# Side-chain changes in a nanobody directed at a Rap1a immunity protein

The target was the Rap1a immunity protein domain-containing protein of Magnetovibrio blakemorei.

Target sequence: MMQLCKDEISYCLAFISGFREGVMLSVGVANNLKSEGDKFGEIVIGCPPVDVENGLLFMVWKKYMESHPEDLRKFPGITLSYALSEVFPCKTP

Starting nanobody, numbered sequentially along the chain: EVQLVESGGGVVQPGGSLRLSCAASGSDSGILLMAWYRQAPGKQRELVALITIKGFIVSADSVKGRFTISRVNAKDTVYLQMNSLRPEDTALYYCYMVAQGPYGNYAYWGQGTLVTVSS

The two are predicted to dock like this:
Amino acid sequence: MMQLCKDEISYCLAFISGFREGVMLSVGVANNLKSEGDKFGEIVIGCPPVDVENGLLFMVWKKYMESHPEDLRKFPGITLSYALSEVFPCKTP
Amino acid sequence: EVQLVESGGGVVQPGGSLRLSCAASGSDSGILLMAWYRQAPGKQRELVALITIKGFIVSADSVKGRFTISRVNAKDTVYLQMNSLRPEDTALYYCYMVAQGPYGNYAYWGQGTLVTVSS
Repeated sequence: MMQLCKDEISYCLAFISGFREGVMLSVGVANNLKSEGDKFGEIVIGCPPVDVENGLLFMVWKKYMESHPEDLRKFPGITLSYALSEVFPCKTP
Repeated sequence: EVQLVESGGGVVQPGGSLRLSCAASGSDSGILLMAWYRQAPGKQRELVALITIKGFIVSADSVKGRFTISRVNAKDTVYLQMNSLRPEDTALYYCYMVAQGPYGNYAYWGQGTLVTVSS
């Protein structure tokens, strides 16, 4: 995945955008089913500010991957989830 | 109320150095990330460097080896040490911060400090 981003950064920015929209959709569906959608979203992507730029998230993701070579073979959504959750923890109870 | 106050901008010759600082006021805790962005006339704003509360540092490729982001142990001030400045570094430099708030994490922007690199 990160090699593709080096060749075409717009591909990975689009991936981040789709990932975020997919999580937002899933949160909405879970909330409509009264299944704690907000908590699900917090587990998956932490709590980045709503208006944070995808370029910043990409740089965070890239740094995470550089620091975690053991995760290089994991699915991109998983490593992005880990990177965002680490940098943008949610307020705890 | 969180406020970001940048300082340290100015006019400098190519090859020179400047140190930008950004102080956050009204935020006692909960700062997760601080960063510097820049915007040159007629160009899109770009991320220059960021530092997280846990010490992750990321810099744009265009400034690697020349710019260093750091923070003071008190966690309310971030610096950008700018070395080997070039005319293309001329821009308005913005401080950016993500901090925890009562309804989630919020991003905050400073007003900017102007850096001009010219002969």

All structures and binding outcomes described here were computed, and none was measured.

## The CDRs against the target's helices and loops

The first mutant was L50R/V58I/N105V. In CDR2, L50 had rested on target L56 and V58 on target M59 and K63, while N105 in CDR3 had hydrogen-bonded to the backbone of target C47 and P89. As a result of these changes, much of the predicted affinity was lost, and no reliable complex emerged. Arginine probably suited the nonpolar contact poorly, and valine has no side-chain group for hydrogen bonding. The starting design remained the parent sequence, the baseline for comparison.

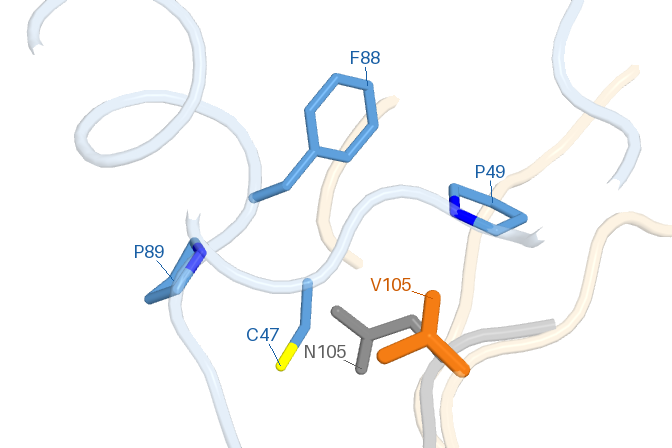
N105V laid onto the parent's pose near target C47, P49, F88 and P89, with the old side chain gray, the new one orange and target residues blue. The close-ups each come from a single predicted structure, whose polar contacts are dashed; the discussion ignores those that don't recur across predictions.

L32F/A107K replaced a CDR1 leucine lying against target P89 and a CDR3 alanine lying against target P49. The prediction was that binding went sharply down. The model found no convincing placement, so crowding by either larger side chain remained a conjecture.

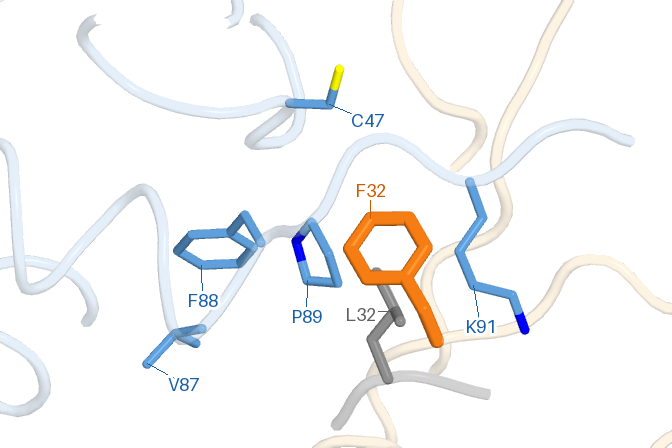
L32F beside target C47, V87, F88, P89 and K91.

In L32W/L33F/P102K, the two CDR1 leucines had covered target P89 (L32) and target L56 and F88 (L33), whereas P102 had no persistent partner. The calculation flagged a possible large loss of affinity, and the binding mode became uncertain. As with L32F, aromatic rings may have been too bulky where leucine had fitted.

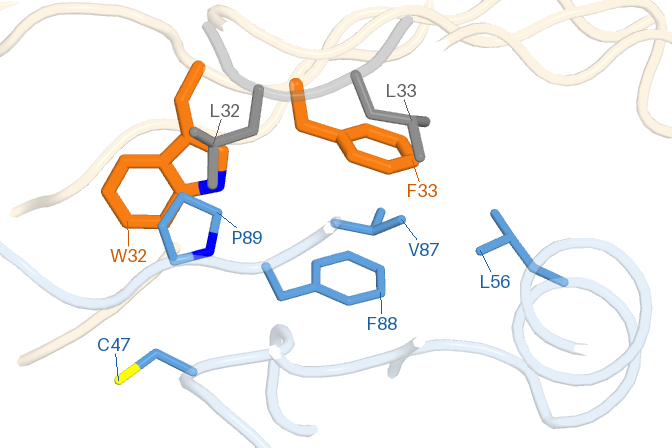
L32W and L33F with target C47, L56, V87, F88 and P89.

S59T/P102Q altered a CDR2 serine that grazed target M59, together with the same CDR3 proline. In this binder, the pair left predicted binding essentially unaltered. T59 still only grazed the methionine and Q102 found no lasting partner, as might be expected of peripheral positions. The parent sequence was kept.

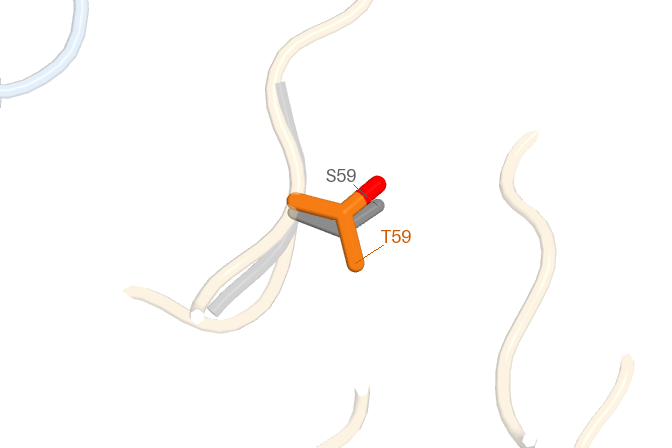
S59T, with no target residue near enough to be drawn.

S59Y/G101A/N105L changed the serine near target M59, a CDR3 glycine that brushed target K91, and the asparagine bonded to the target backbone. Predicted affinity was lost to a large degree, and no pose could be trusted. Leucine, like valine, could not replace the amide's hydrogen bonds, although the other changes may also have contributed.

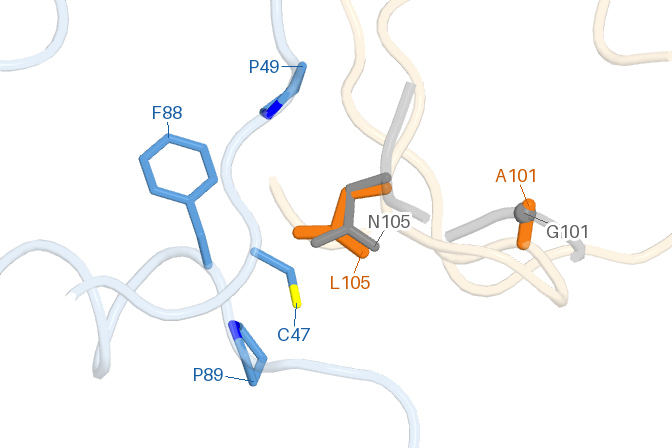
N105L and G101A near target C47, P49, F88 and P89.

## CDR3 and the target loop from C47 to E53

I57F/G101D/A107K combined two marginal positions, I57 near target K63 and G101 near target K91, with the alanine on target P49. The computed call was that binding went down. F57 and D101 stayed marginal, but K107 lay against target D51, forming a salt bridge and a hydrogen bond to its backbone, and binder Q100 bonded to the backbone of target P89. However, framework residues Y37 and R45 lost their packing and salt bridge, respectively, with target E53, and binder L33 left target F88. The new charge pair apparently did not repay these losses.

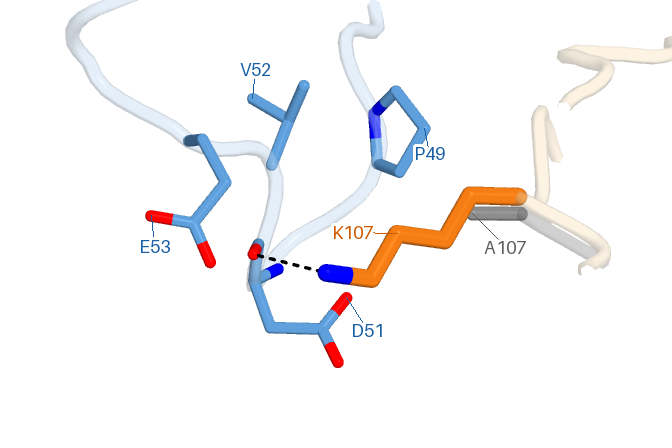
A107K with target P49, D51, V52 and E53.

In Y96Q/G101L, the tyrosine at the base of CDR3 had pressed on target L56, and the glycine had been close to target K91. This mutant was flagged for a possible steep loss of affinity and had no dependable pose. Target L56 was surrounded by binder L33, Y37, L47, L50 and Y96, so exchanging a ring for a polar amide plausibly weakened a hydrophobic cluster.

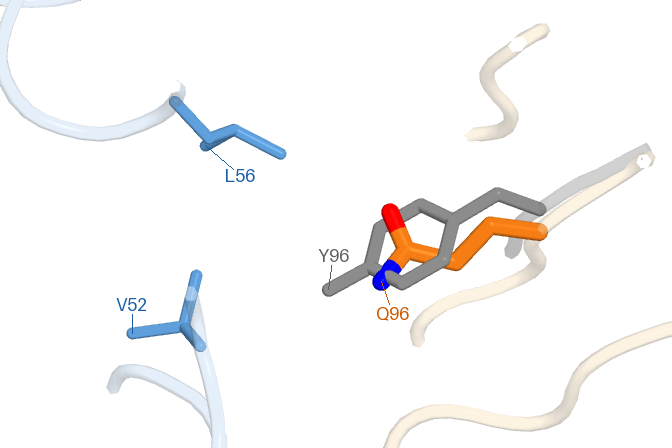
Y96Q beside target V52 and L56.

L50K/S59V/Q100F changed another member of that cluster, the serine near target M59, and a CDR3 glutamine that skimmed target P89, C90 and K91. These changes greatly reduced predicted binding, leaving the complex unresolved. Like L50R, the mutant brought a positive charge to target L56, a likely liability that was not tested alone.

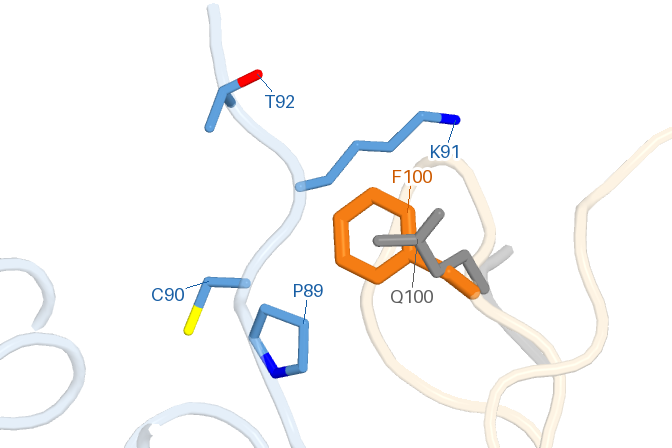
Q100F laid onto the parent's pose near target P89, C90, K91 and T92.

## CDR2 and the helical face

F56K/N105K/Y106W replaced the CDR2 phenylalanine on target E86 and V87, the backbone-bonded asparagine, and a CDR3 tyrosine at the edge of target P49. As a result, predicted affinity fell heavily, and no credible pose was obtained. Removing a nonpolar contact and the asparagine's bonds together may have been too costly.

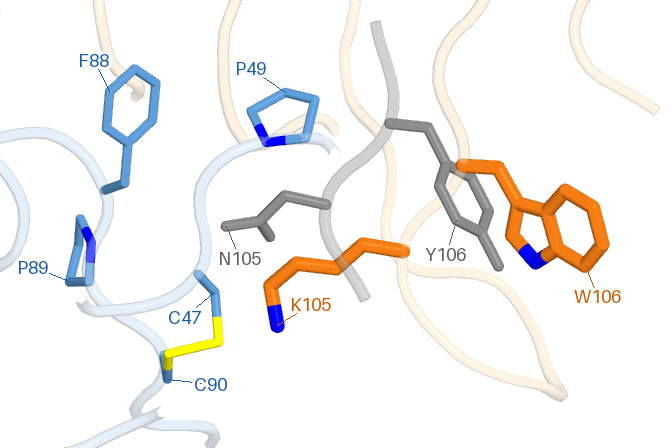
N105K and Y106W with target C47, P49, F88, P89 and C90.

F56M changed only the phenylalanine that lay on target E86 and V87. Here the prediction was that binding went sharply up. Methionine kept target V87, gave up E86 and reached V60 and K63 on the neighboring helix. Its flexible, nonpolar chain probably settled between the helices more easily than a rigid ring. This mutant became the parent sequence.

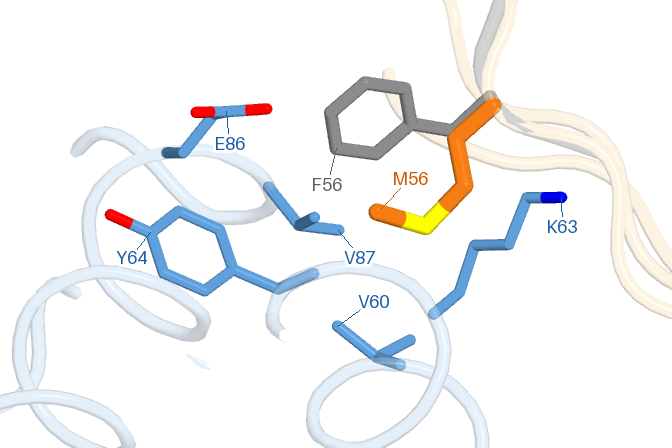
F56M among target V60, K63, Y64, E86 and V87.

G30I/A107S altered a CDR1 glycine with no regular target contact and the alanine on target P49. The model flagged a possible affinity gain. I30 remained without a steady partner, while S107 exchanged the proline contact for a hydrogen bond to target D51. A small hydroxyl seemed to suit that carboxylate, although an indirect effect of I30 could not be excluded. Both changes entered the parent sequence.

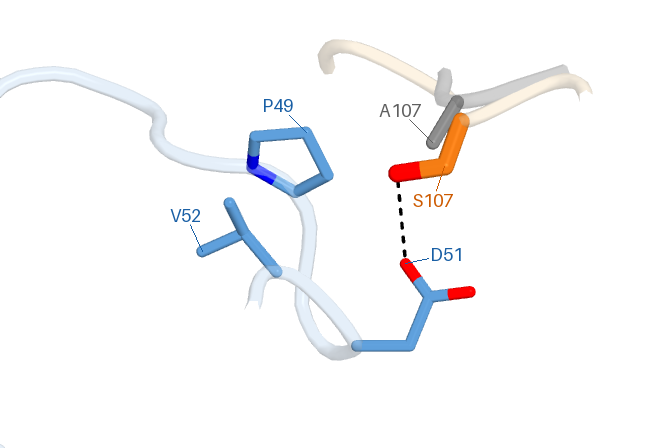
A107S with target P49, D51 and V52.

L50V/Y96H/Y106T shortened two residues resting on target L56 and the tyrosine bordering target P49. In this binder, the combination strongly reduced predicted binding. V50 still met target L56, but H96 hardly reached it and binder Y37 lost it, while T106 remained peripheral. Thinner cover of the target leucine was the likely cause.

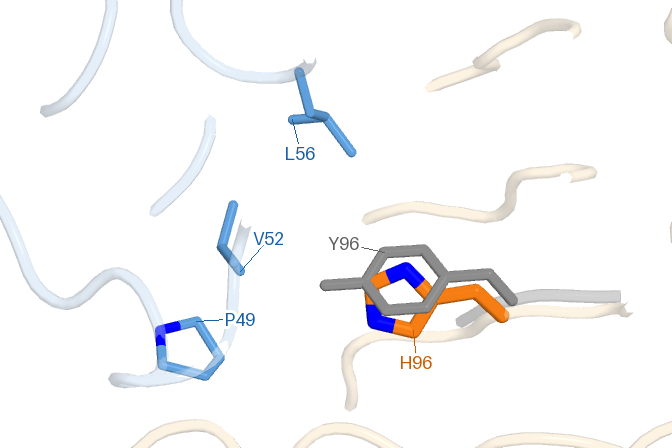
Y96H near target P49, V52 and L56.

K54R/N105E changed a CDR2 lysine that brushed target E86 and the asparagine bonded to target C47 and P89. As a result, some predicted affinity was lost. R54 stayed marginal, and E105 lay against target C47, P49 and F88 without the backbone bonds, while binder Q100 gained contact with target K91. A carboxylate cannot donate hydrogen bonds as an amide does, and the added packing seemingly failed to compensate.

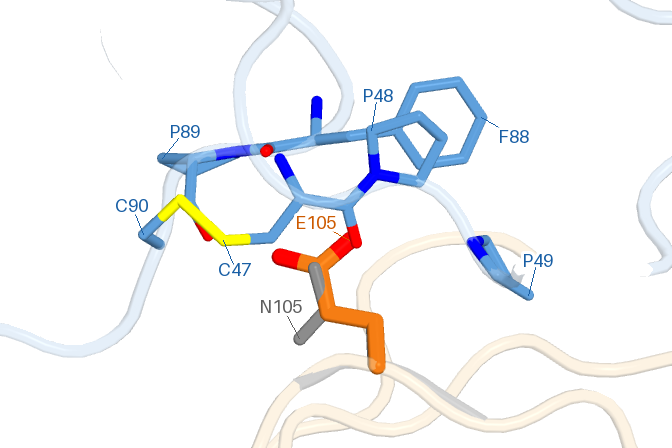
N105E with target C47, P48, P49, F88, P89 and C90.

## The surface around target V87

T52N replaced the CDR2 threonine that sat against target V87. The computed call was that binding went down. Asparagine scarcely reached the valine, and binder L33 and M56 lost target L56 and V60, respectively. The compact, branched threonine, with its methyl group, had probably both fitted the valine and supported neighboring contacts.

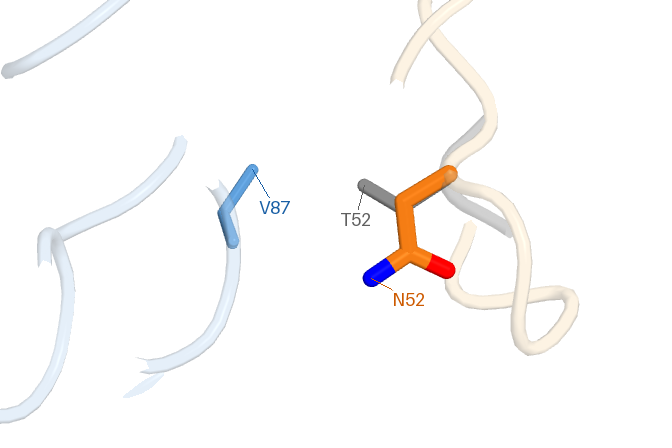
T52N beside target V87.

T52Y/N105I changed that threonine on target V87 along with the backbone-bonded asparagine. A possible large affinity loss was flagged, with no well-defined complex. Tyrosine may have overfilled the threonine's site, and isoleucine again removed the amide.

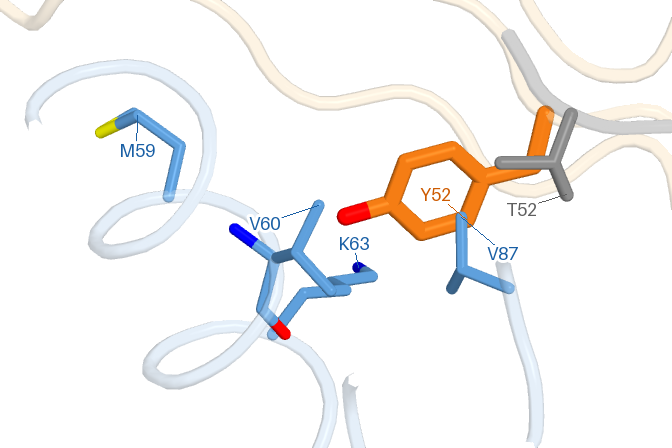
T52Y with target M59, V60, K63 and V87.

M56W enlarged the methionine that touched target V60, K63 and V87. In this binder, it reduced predicted binding. Tryptophan met target K63, Y64, E86 and V87, and binder K54 formed a salt bridge with target E86, but the V60 contact disappeared. Since phenylalanine had also missed target V60, reaching that residue appeared to matter more than covering a broad surface.

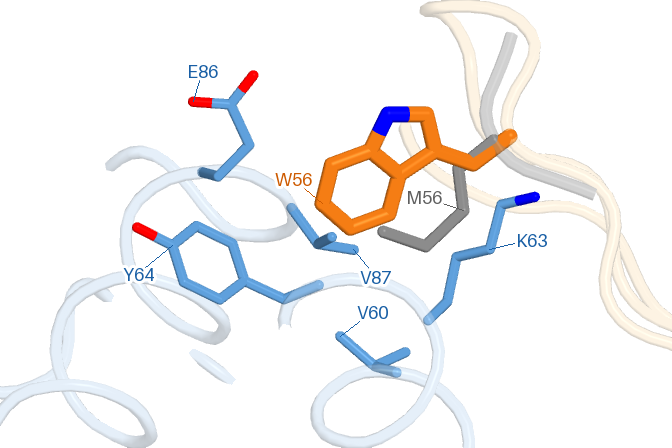
M56W among target V60, K63, Y64, E86 and V87.

## The contacts at target M59 and D51

In L50H/V58W/S107V, the leucine had rested on target L56, the valine on target M59 and K63, and the serine had bonded to target D51. Predicted affinity was lost by a wide margin. H50 shifted to target M59 and V60, W58 retained only M59, and V107 lay on target P49 and D51. Binder L32 gained target F88, but binder Y37 lost target L56 and binder M56 lost target V60 and V87. The new rings had probably displaced CDR2.

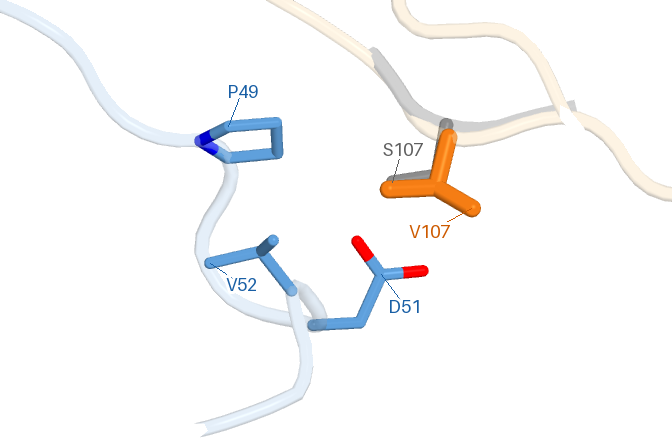
S107V with target P49, D51 and V52.

V58A/G101T/S107I changed the valine on target M59 and K63, the glycine near target K91 and the serine bonded to target D51. The prediction was that binding went up. A58 kept both helical contacts, T101 had no steady partner, and I107 traded the hydrogen bond for packing across target P49, D51 and V52. Binder I30 reached target T92 and binder M56 added target Y64, although framework K64 approached the like-charged target K62. A closer fit at the helix and broader cover of the loop may both have helped, but the contributions could not be separated. All three changes were retained.

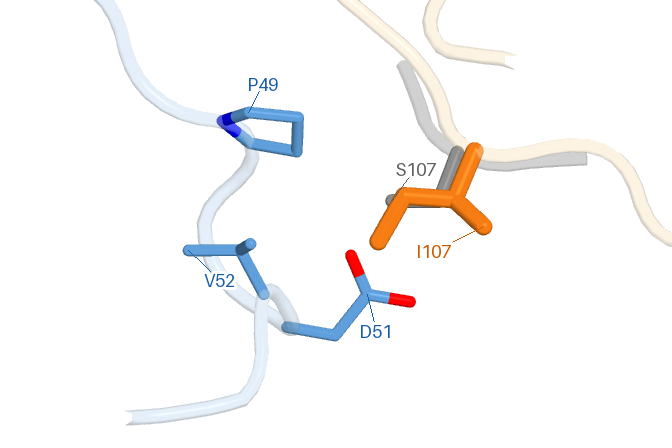
S107I with target P49, D51 and V52.

## What the predictions favored

The best design carried G30I/F56M/V58A/G101T/A107I. It was predicted to bind far better than the starting nanobody, with a confidently modelled interface.

Final sequence: EVQLVESGGGVVQPGGSLRLSCAASGSDSIILLMAWYRQAPGKQRELVALITIKGMIASADSVKGRFTISRVNAKDTVYLQMNSLRPEDTALYYCYMVAQTPYGNYIYWGQGTLVTVSS

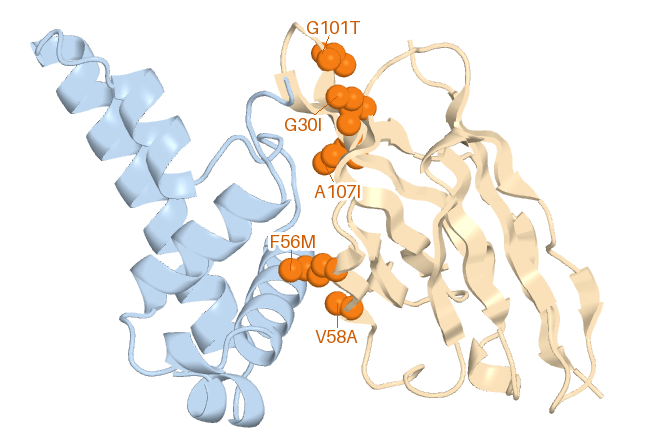
The final complex, with the target pale blue, the binder pale orange and the side chains that differ from the start as orange spheres.

The predictions favored a hydrophobic enclosure of target L56 by binder L33, Y37, L47, L50 and Y96, with binder L32 on target P89 and binder V98 on target P49 and F88. On the helices, they favored a flexible methionine at binder position 56 reaching target V60, a threonine at 52 against target V87, and a small residue at 58. Only the preferences at 52 and 56 were established by single changes.

Polar groups anchored the surrounding loops. Binder N105 bonded to the backbone of target C47 and P89, binder Q100 to the stretch from target P89 to T92, and binder Y37 and R45 engaged target E53. Binder position 107 accepted either a serine bonded to target D51 or an isoleucine spread over that loop.

Though mostly seen in combined changes, the features to avoid were charged or polar replacements around target L56, aromatic bulk at binder positions 32, 33, 52, 56 and 58, and any replacement of N105. New salt bridges at the rim did not improve predicted binding when existing contacts were lost with them.